Q: The target is a dinitrogenase iron-molybdenum cofactor biosynthesis domain-containing protein from unclassified Syntrophaceae.

Target sequence: MRRIAVCQLAGRIAPLYDTTPEFVVFSIDDKGRVLERWTLNVGSMTSAEQTAMLGQLGVELVICGGAKQECQCHLREHNIRFIDNVIGNVEDAVARCLEGNLRSGEVIN

Starting minibinder sequence: SEEEEEEEEELLELLELIVEKEIKDYYEEMGKENDPNYIKFKNLFIEEAKFIIKILKEEIKKKQ

A model of the two together, with the target as the first chain:
């Protein structure tokens, strides 16, 4: 089982990683099927705290909007990969990610 | 109430300005402010933030 977290604001990918109010966490099986989908509220946390929590949850990949260098360093310290500068709906981004078709800087309509 | 709805909309409008400034500052901190492709992405992100605020305003009106 693998976990992916997506920064979310109003069903869209939050524009900034460090100010995202929540993550949607997806648990994925070996065949790319979504086993679990739930929301993690992080609005009261620093970016270091939210990244540490994702690490404790076993998140291996973050899909986000802008992530400044300090935030990228936090993700790397916890061995969390990231796809940044994504614009679009959370569900559409995850679908593309599971198909292997999501890249940093992608605008999803 | 109508007063509560107006206050929420005013707060969302203020939030829109704050988020726009944060996005601008964010792209300047990346040190790529002179790259035409980054300027394009910055503007797209500002428009996305405005779109999200519009969605939130509509959700508030639906609850009323």
């Amino acid at each position: 089982m693998r976990r992916i977290a997506v920064c979310q604001l109003a069903g869209r990918i939050a524009p900034l990683y460090d100010t995202t109010p929540e993550f949607v966490v997806f648990s994925i099986d070996d065949k790319g099927r979504v086993l679990e989908r739930w929301t993690l509220n992080v609005g009261s946390m620093t970016s270091a705290e939210q990244t540490a929590m994702l690490g404790q949850l076993g998140v291996e990949l973050v899909i986000c909007g802008g992530a400044k260098q300090e935030c990228q360093c936090h993700l790397r310290e916890h061995n969390i990969r990231f796809i940044d500068n994504v614009i679009g709906n959370v569900e559409d981004a995850v679908a593309r990610c599971l198909e292997g078709n999501l890249r940093s800087g992608e605008v999803i309509n | 109430s109508e007063e509560e709805e107006e206050e929420e909309e005013e707060l969302l409008e203020l939030l829109e300005l704050i988020v726009e400034k944060e996005i601008k500052d964010y792209y300047e901190e990346m040190g790529k402010e002179n790259d035409p492709n980054y300027i394009k992405f910055k503007n797209l992100f500002i428009e996305e933030a405005k779109f999200i605020i519009k969605i939130l305003k509509e959700e508030i009106k639906k609850k009323q």

A: Every structure and binding outcome here is computed, and none is measured by experiment.

Q: Would you keep or drop the binder replacement E22→Q?

A: Either way, predicted binding hardly shifts, so the starting design remains the current lead. E22, in the binder's first helix, rests against the target's L16, while glutamine only grazes L16 and T19. It has glutamate's length and is polar but uncharged, suggesting that the charge is dispensable in this design.

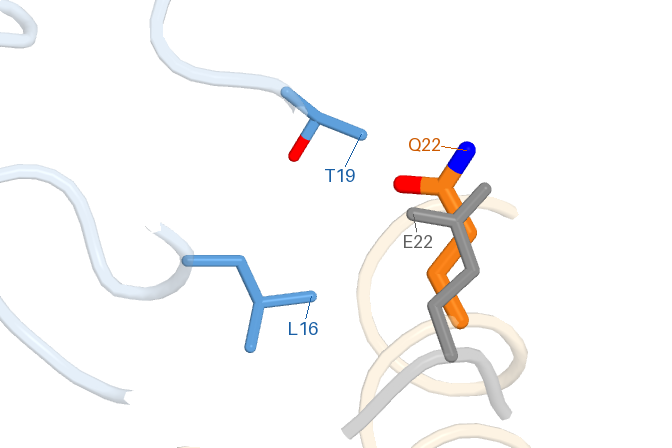
E22→Q is shown near target L16 and T19, with the old side chain gray, the new one orange and target residues blue. Dashes in these pictures mark polar contacts in a single prediction; only those that persist from model to model count as bonds in the text.

Q: With F51→L, would the binder hold the target more firmly?

A: No, about as firmly in the prediction, and F51 stays. Both side chains lie against the target's R12 from the binder's second helix. Arginine has a stretch of hydrocarbon below its charged tip, and leucine seems to serve beside it as well as an aromatic ring does.

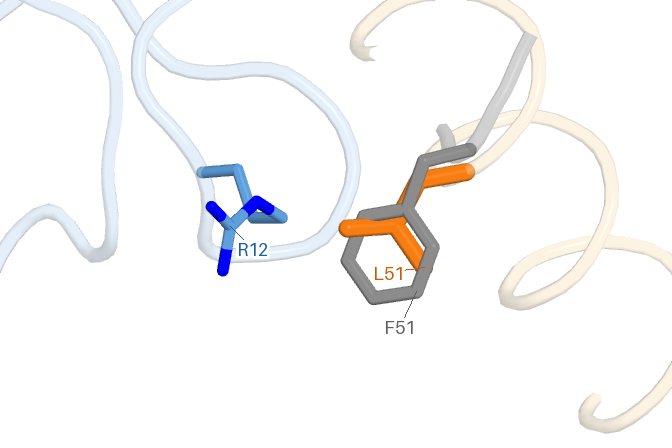
F51→L is shown with target R12.

Q: Where does the I55→M mutant stand relative to the current lead?

A: Level in predicted binding, so I55 is retained. One helical turn beyond position 51, isoleucine and methionine both lean on the target's R12. The binder's F41 also picks up contact with target N85, to no evident benefit. Either a branched or a straight hydrophobic chain appears to do at 55.

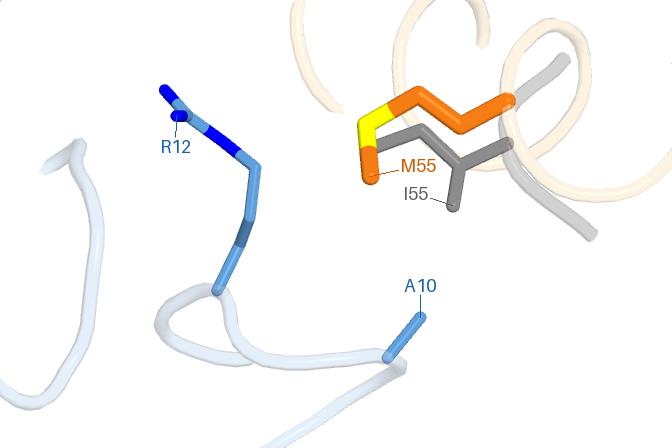
I55→M is shown with target A10 and R12.

Q: Does L44→G enhance binding?

A: No, it reduces predicted binding and is dropped. L44, in the second helix, only brushes the target's I87 and V107, yet the glycine mutant cannot be placed on the target with confidence. Such light contacts hardly explain that. Glycine favors helices poorly, so it may loosen the binder itself.

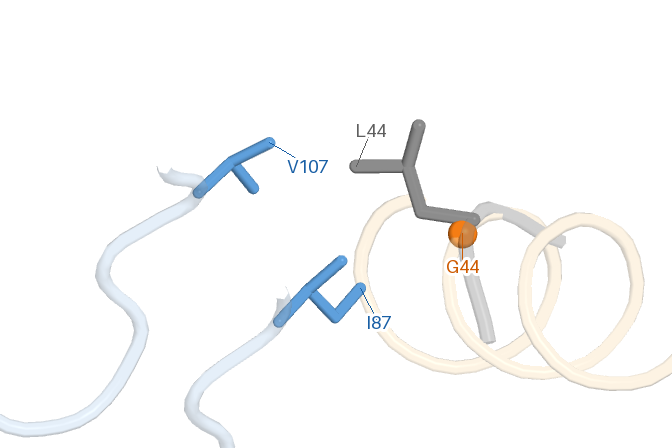
L44→G is shown with target I87 and V107.

Q: Is E22→K a neutral change?

A: Yes, it is predicted to be about neutral, and E22 stays. Lysine trades glutamate's packing on target L16 for a light touch on L16 and T19. Elsewhere, binder Y26 gains a hydrogen bond to the backbone of target G66, and binder F41 meets target N85. Even reversed charge seems tolerable here on a long, polar side chain.

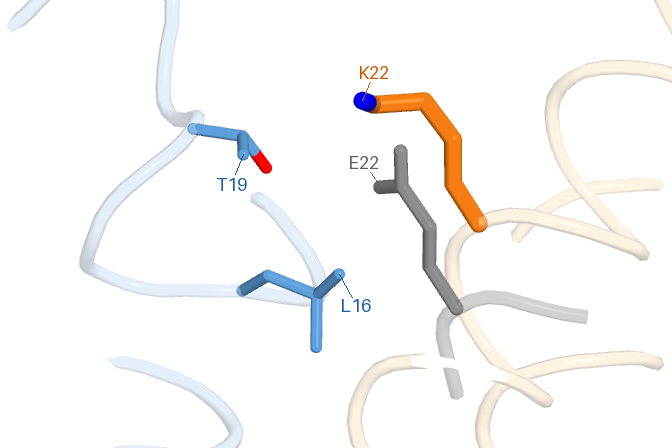
E22→K is shown with target L16 and T19.

Q: How would you classify F45→H: enhancing, neutral or detrimental?

A: Strongly enhancing in the prediction, and this mutant becomes the current lead. F45, in the second helix, sits against the target's P15, G65, N85 and I87. Histidine keeps only the packing on P15, but adds a hydrogen bond to that residue's backbone. Proline's backbone oxygen can accept a bond that phenylalanine cannot donate, so a polar ring probably suits this spot better, despite touching less of it.

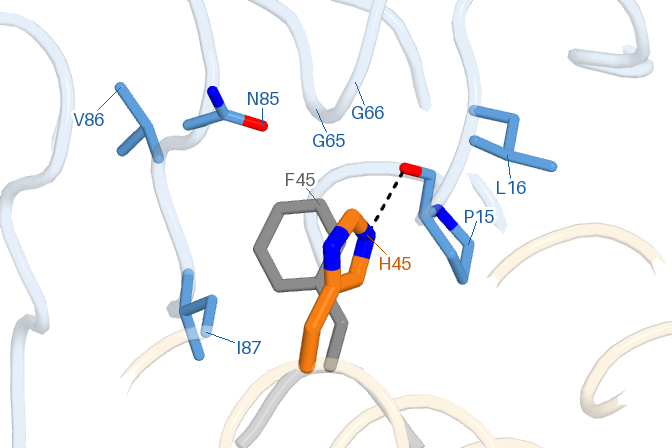
F45→H is shown with target P15, G65, N85 and I87 among the surrounding residues.

Q: Would you keep or drop a mutant combining M30→N and H45→F?

A: Drop it, as predicted binding suffers badly. In the current lead, M30 of the first helix contacts target Q69, and H45 bonds to the backbone of target P15. The mutant has no dependable modelled position on the target. Undoing the histidine's gain probably contributes, but M30→N is not seen alone, so the blame cannot be apportioned.

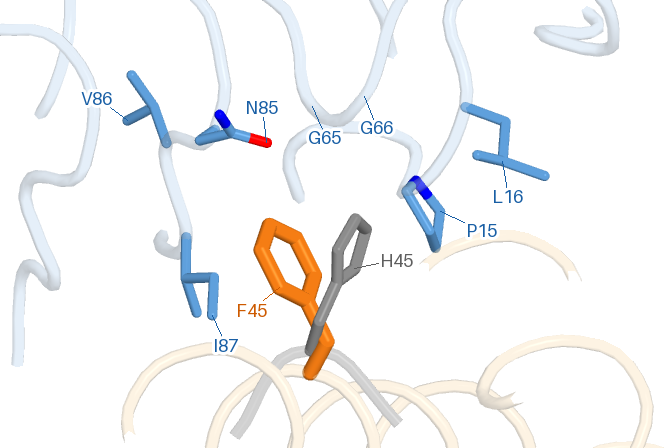
H45→F is shown with target P15, G65, N85 and I87 among the surrounding residues.

Q: Would I52→V give the binder a firmer hold?

A: No, the predicted hold is weaker, so I52 stays. From the second helix, isoleucine reaches the target's L9, R12 and P15. Valine, one carbon smaller, keeps L9 and R12 but loses P15, which the binder's A49 now contacts. That apparently fails to compensate, suggesting that isoleucine's extra reach matters.

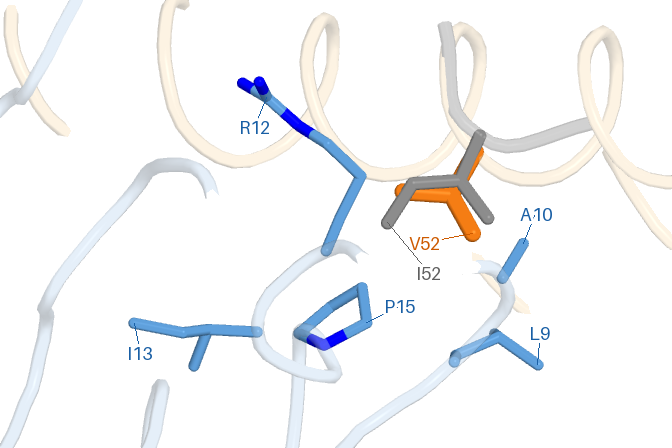
I52→V is shown with target L9, A10, R12, I13 and P15.

Q: How does E22→V compare with the current lead?

A: It falls behind in predicted binding and is set aside. In the current lead, E22 just grazes target L16 and T19, and valine grazes only L16. Binder Y26 swaps its hydrogen bond to target N85 for one to the K68 backbone and meets target D18, while binder M30 takes over from E29 against K68. A short, nonpolar side chain may change how the first helix sits.

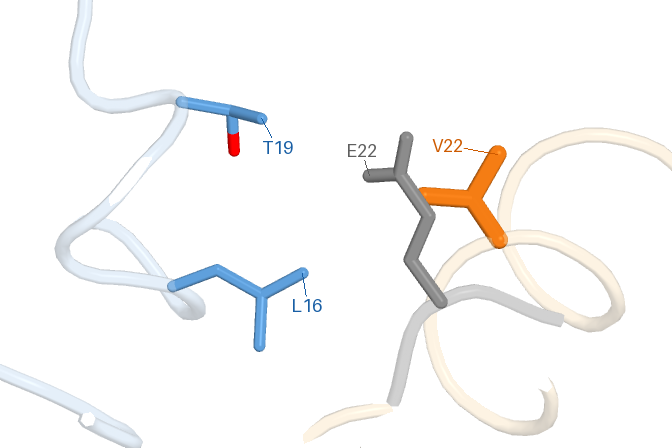
E22→V is shown with target L16 and T19.

Q: Does E22→Y improve binding?

A: No, predicted binding drops sharply, and E22 is kept. Tyrosine settles against target L16, which glutamate only skims, but the neighboring binder residue I23 loses its own contact with L16. The bulky ring may be crowding out a more useful interaction.

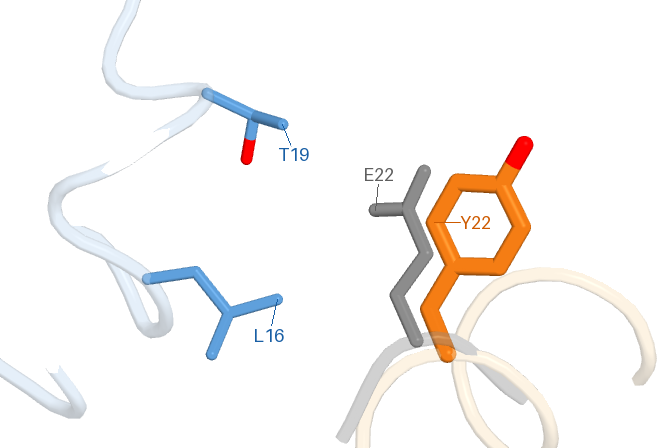
E22→Y is shown with target L16 and T19.

Q: Is F41→M neutral for binding?

A: No, it is predicted to be detrimental and is not carried forward. F41, in the second helix, lies against the target's G105 and V107, whereas methionine makes only glancing contact with N85, I87 and G105. A new salt bridge between binder E22 and target K68 does not make up the difference. A broad, rigid ring likely covers these loop residues better than a flexible chain.

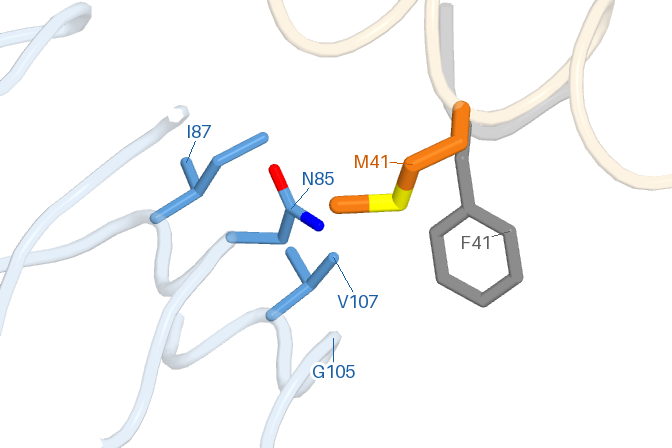
F41→M is shown with target N85, I87, G105 and V107.

Q: Is E22→M enhancing, neutral or detrimental?

A: Severely detrimental in the prediction, so E22 remains. Methionine packs against target T19, which glutamate touches only lightly, but binder H45 loses its bond to the target's P15 backbone. Binder Y27 takes over Y26's bond to target N85, Y26 bonds to the K68 backbone, and M30 supplants E29 against K68. Position 22 seems to prefer long polar chains to hydrophobic or aromatic ones, although glutamine and lysine are seen only in the starting design.

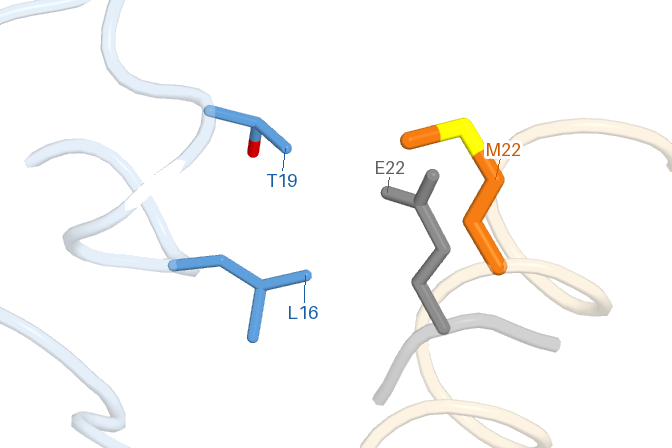
E22→M is shown with target L16 and T19.

Q: Would you keep or drop E29→K?

A: Drop it, since predicted binding is much weaker. E29, in the first helix, lies against the target's K68, while lysine finds no lasting partner. Binder Y26 and H45 lose their hydrogen bonds to target N85 and P15, gaining instead a bond to the A67 backbone and packing on I87, respectively. Repulsion between the two lysines is a plausible cause.

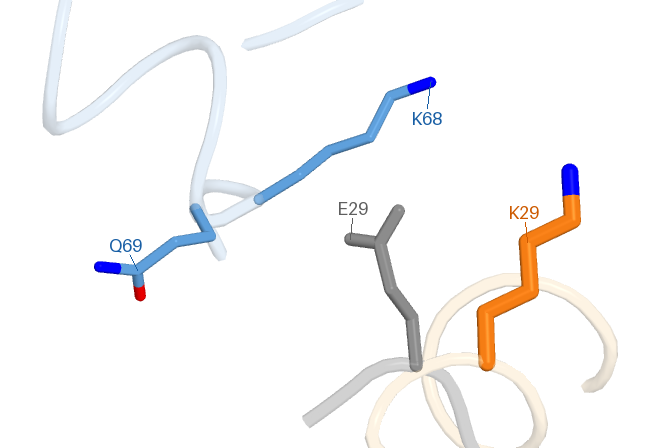
E29→K is shown with target K68 and Q69.

Q: Would the binder grip more firmly with E29→M?

A: No, far less firmly by prediction, and E29 stays. Where glutamate rests on target K68, methionine leaves the model unsure how the binder sits at all. Methionine is uncharged, so repulsion cannot account for both replacements. More likely, glutamate's negative, hydrogen-bonding tip is itself valuable beside K68.

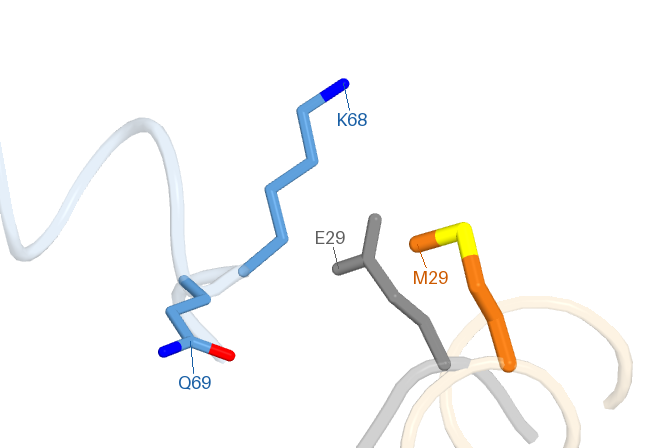
E29→M is shown with target K68 and Q69.

Q: Where does a mutant with both V19→L and E48→D stand?

A: Ahead in predicted binding, and it becomes the current lead with both replacements. In the first helix, V19 has no consistent target contact, while leucine just reaches the target's L9. In the second, aspartate preserves glutamate's salt bridge to target R12 and its packing on I87. Leucine's reach or aspartate's shorter, less mobile chain might help, but neither can be credited alone.

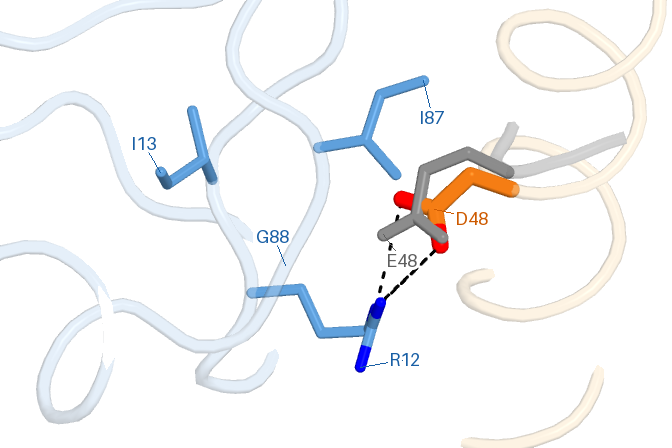
E48→D is shown with target R12, I13, I87 and G88.

Q: Does D48→P enhance binding?

A: No, it greatly reduces predicted binding, so D48 is kept. Aspartate pairs with target R12 and contacts I87, whereas the proline mutant yields no reliable bound arrangement. Proline cannot form that salt bridge and also interrupts a helix's backbone hydrogen bonding, so either could be responsible.

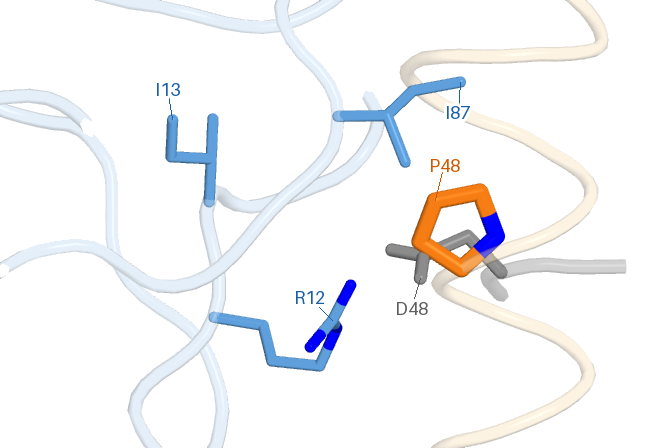
D48→P is shown with target R12, I13 and I87, with the mutant laid onto the earlier design's pose.

Q: Which design is best overall?

A: The one carrying V19→L, F45→H and E48→D. It is predicted to bind far better than the start, with a confidently modelled interface.

Final sequence: SEEEEEEEEELLELLELILEKEIKDYYEEMGKENDPNYIKFKNLHIEDAKFIIKILKEEIKKKQ

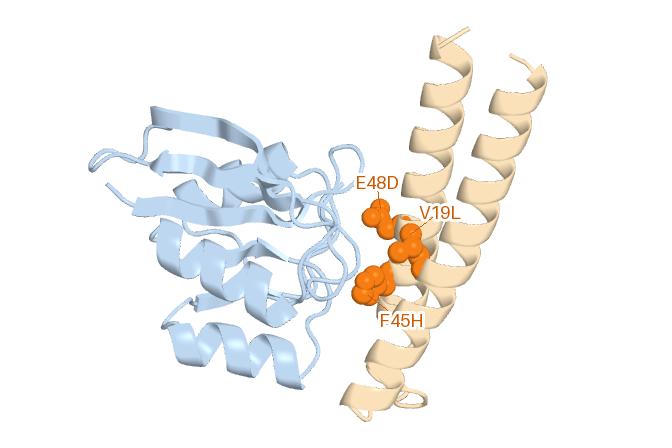
The final complex is shown with the target pale blue, the binder pale orange and the side chains that differ from the start as orange spheres.

Q: What does this target want from a binder?

A: The predictions favor two helices that combine hydrophobic packing with well-placed polar groups. On the second helix, they favor histidine at 45, bonding to the target's P15 backbone, and an acidic residue at 48, pairing with R12. Binder F41 covers target N85, I87, G105 and V107, and I52 spans L9, R12 and P15. Positions 51 and 55 flank R12 and allow some hydrophobic variety, while binder L56 meets target A10.

On the first helix, they favor glutamate at 29, which in the final model packs on target K68 and bonds to the Q69 backbone. Position 22 suits a long polar chain, with glutamate there bonding to target T19. Binder Y26 lies across target L16 and G66 to K68 and bonds to N85, and I23 rests on P15, though neither is varied. Leucine at 19 is supported only together with aspartate at 48.

The predictions argue against valine, methionine or tyrosine at 22, lysine or methionine at 29, and a return to phenylalanine at 45. They also disfavor trading F41 for methionine, shortening I52 to valine, and putting glycine at 44 or proline at 48 within the second helix.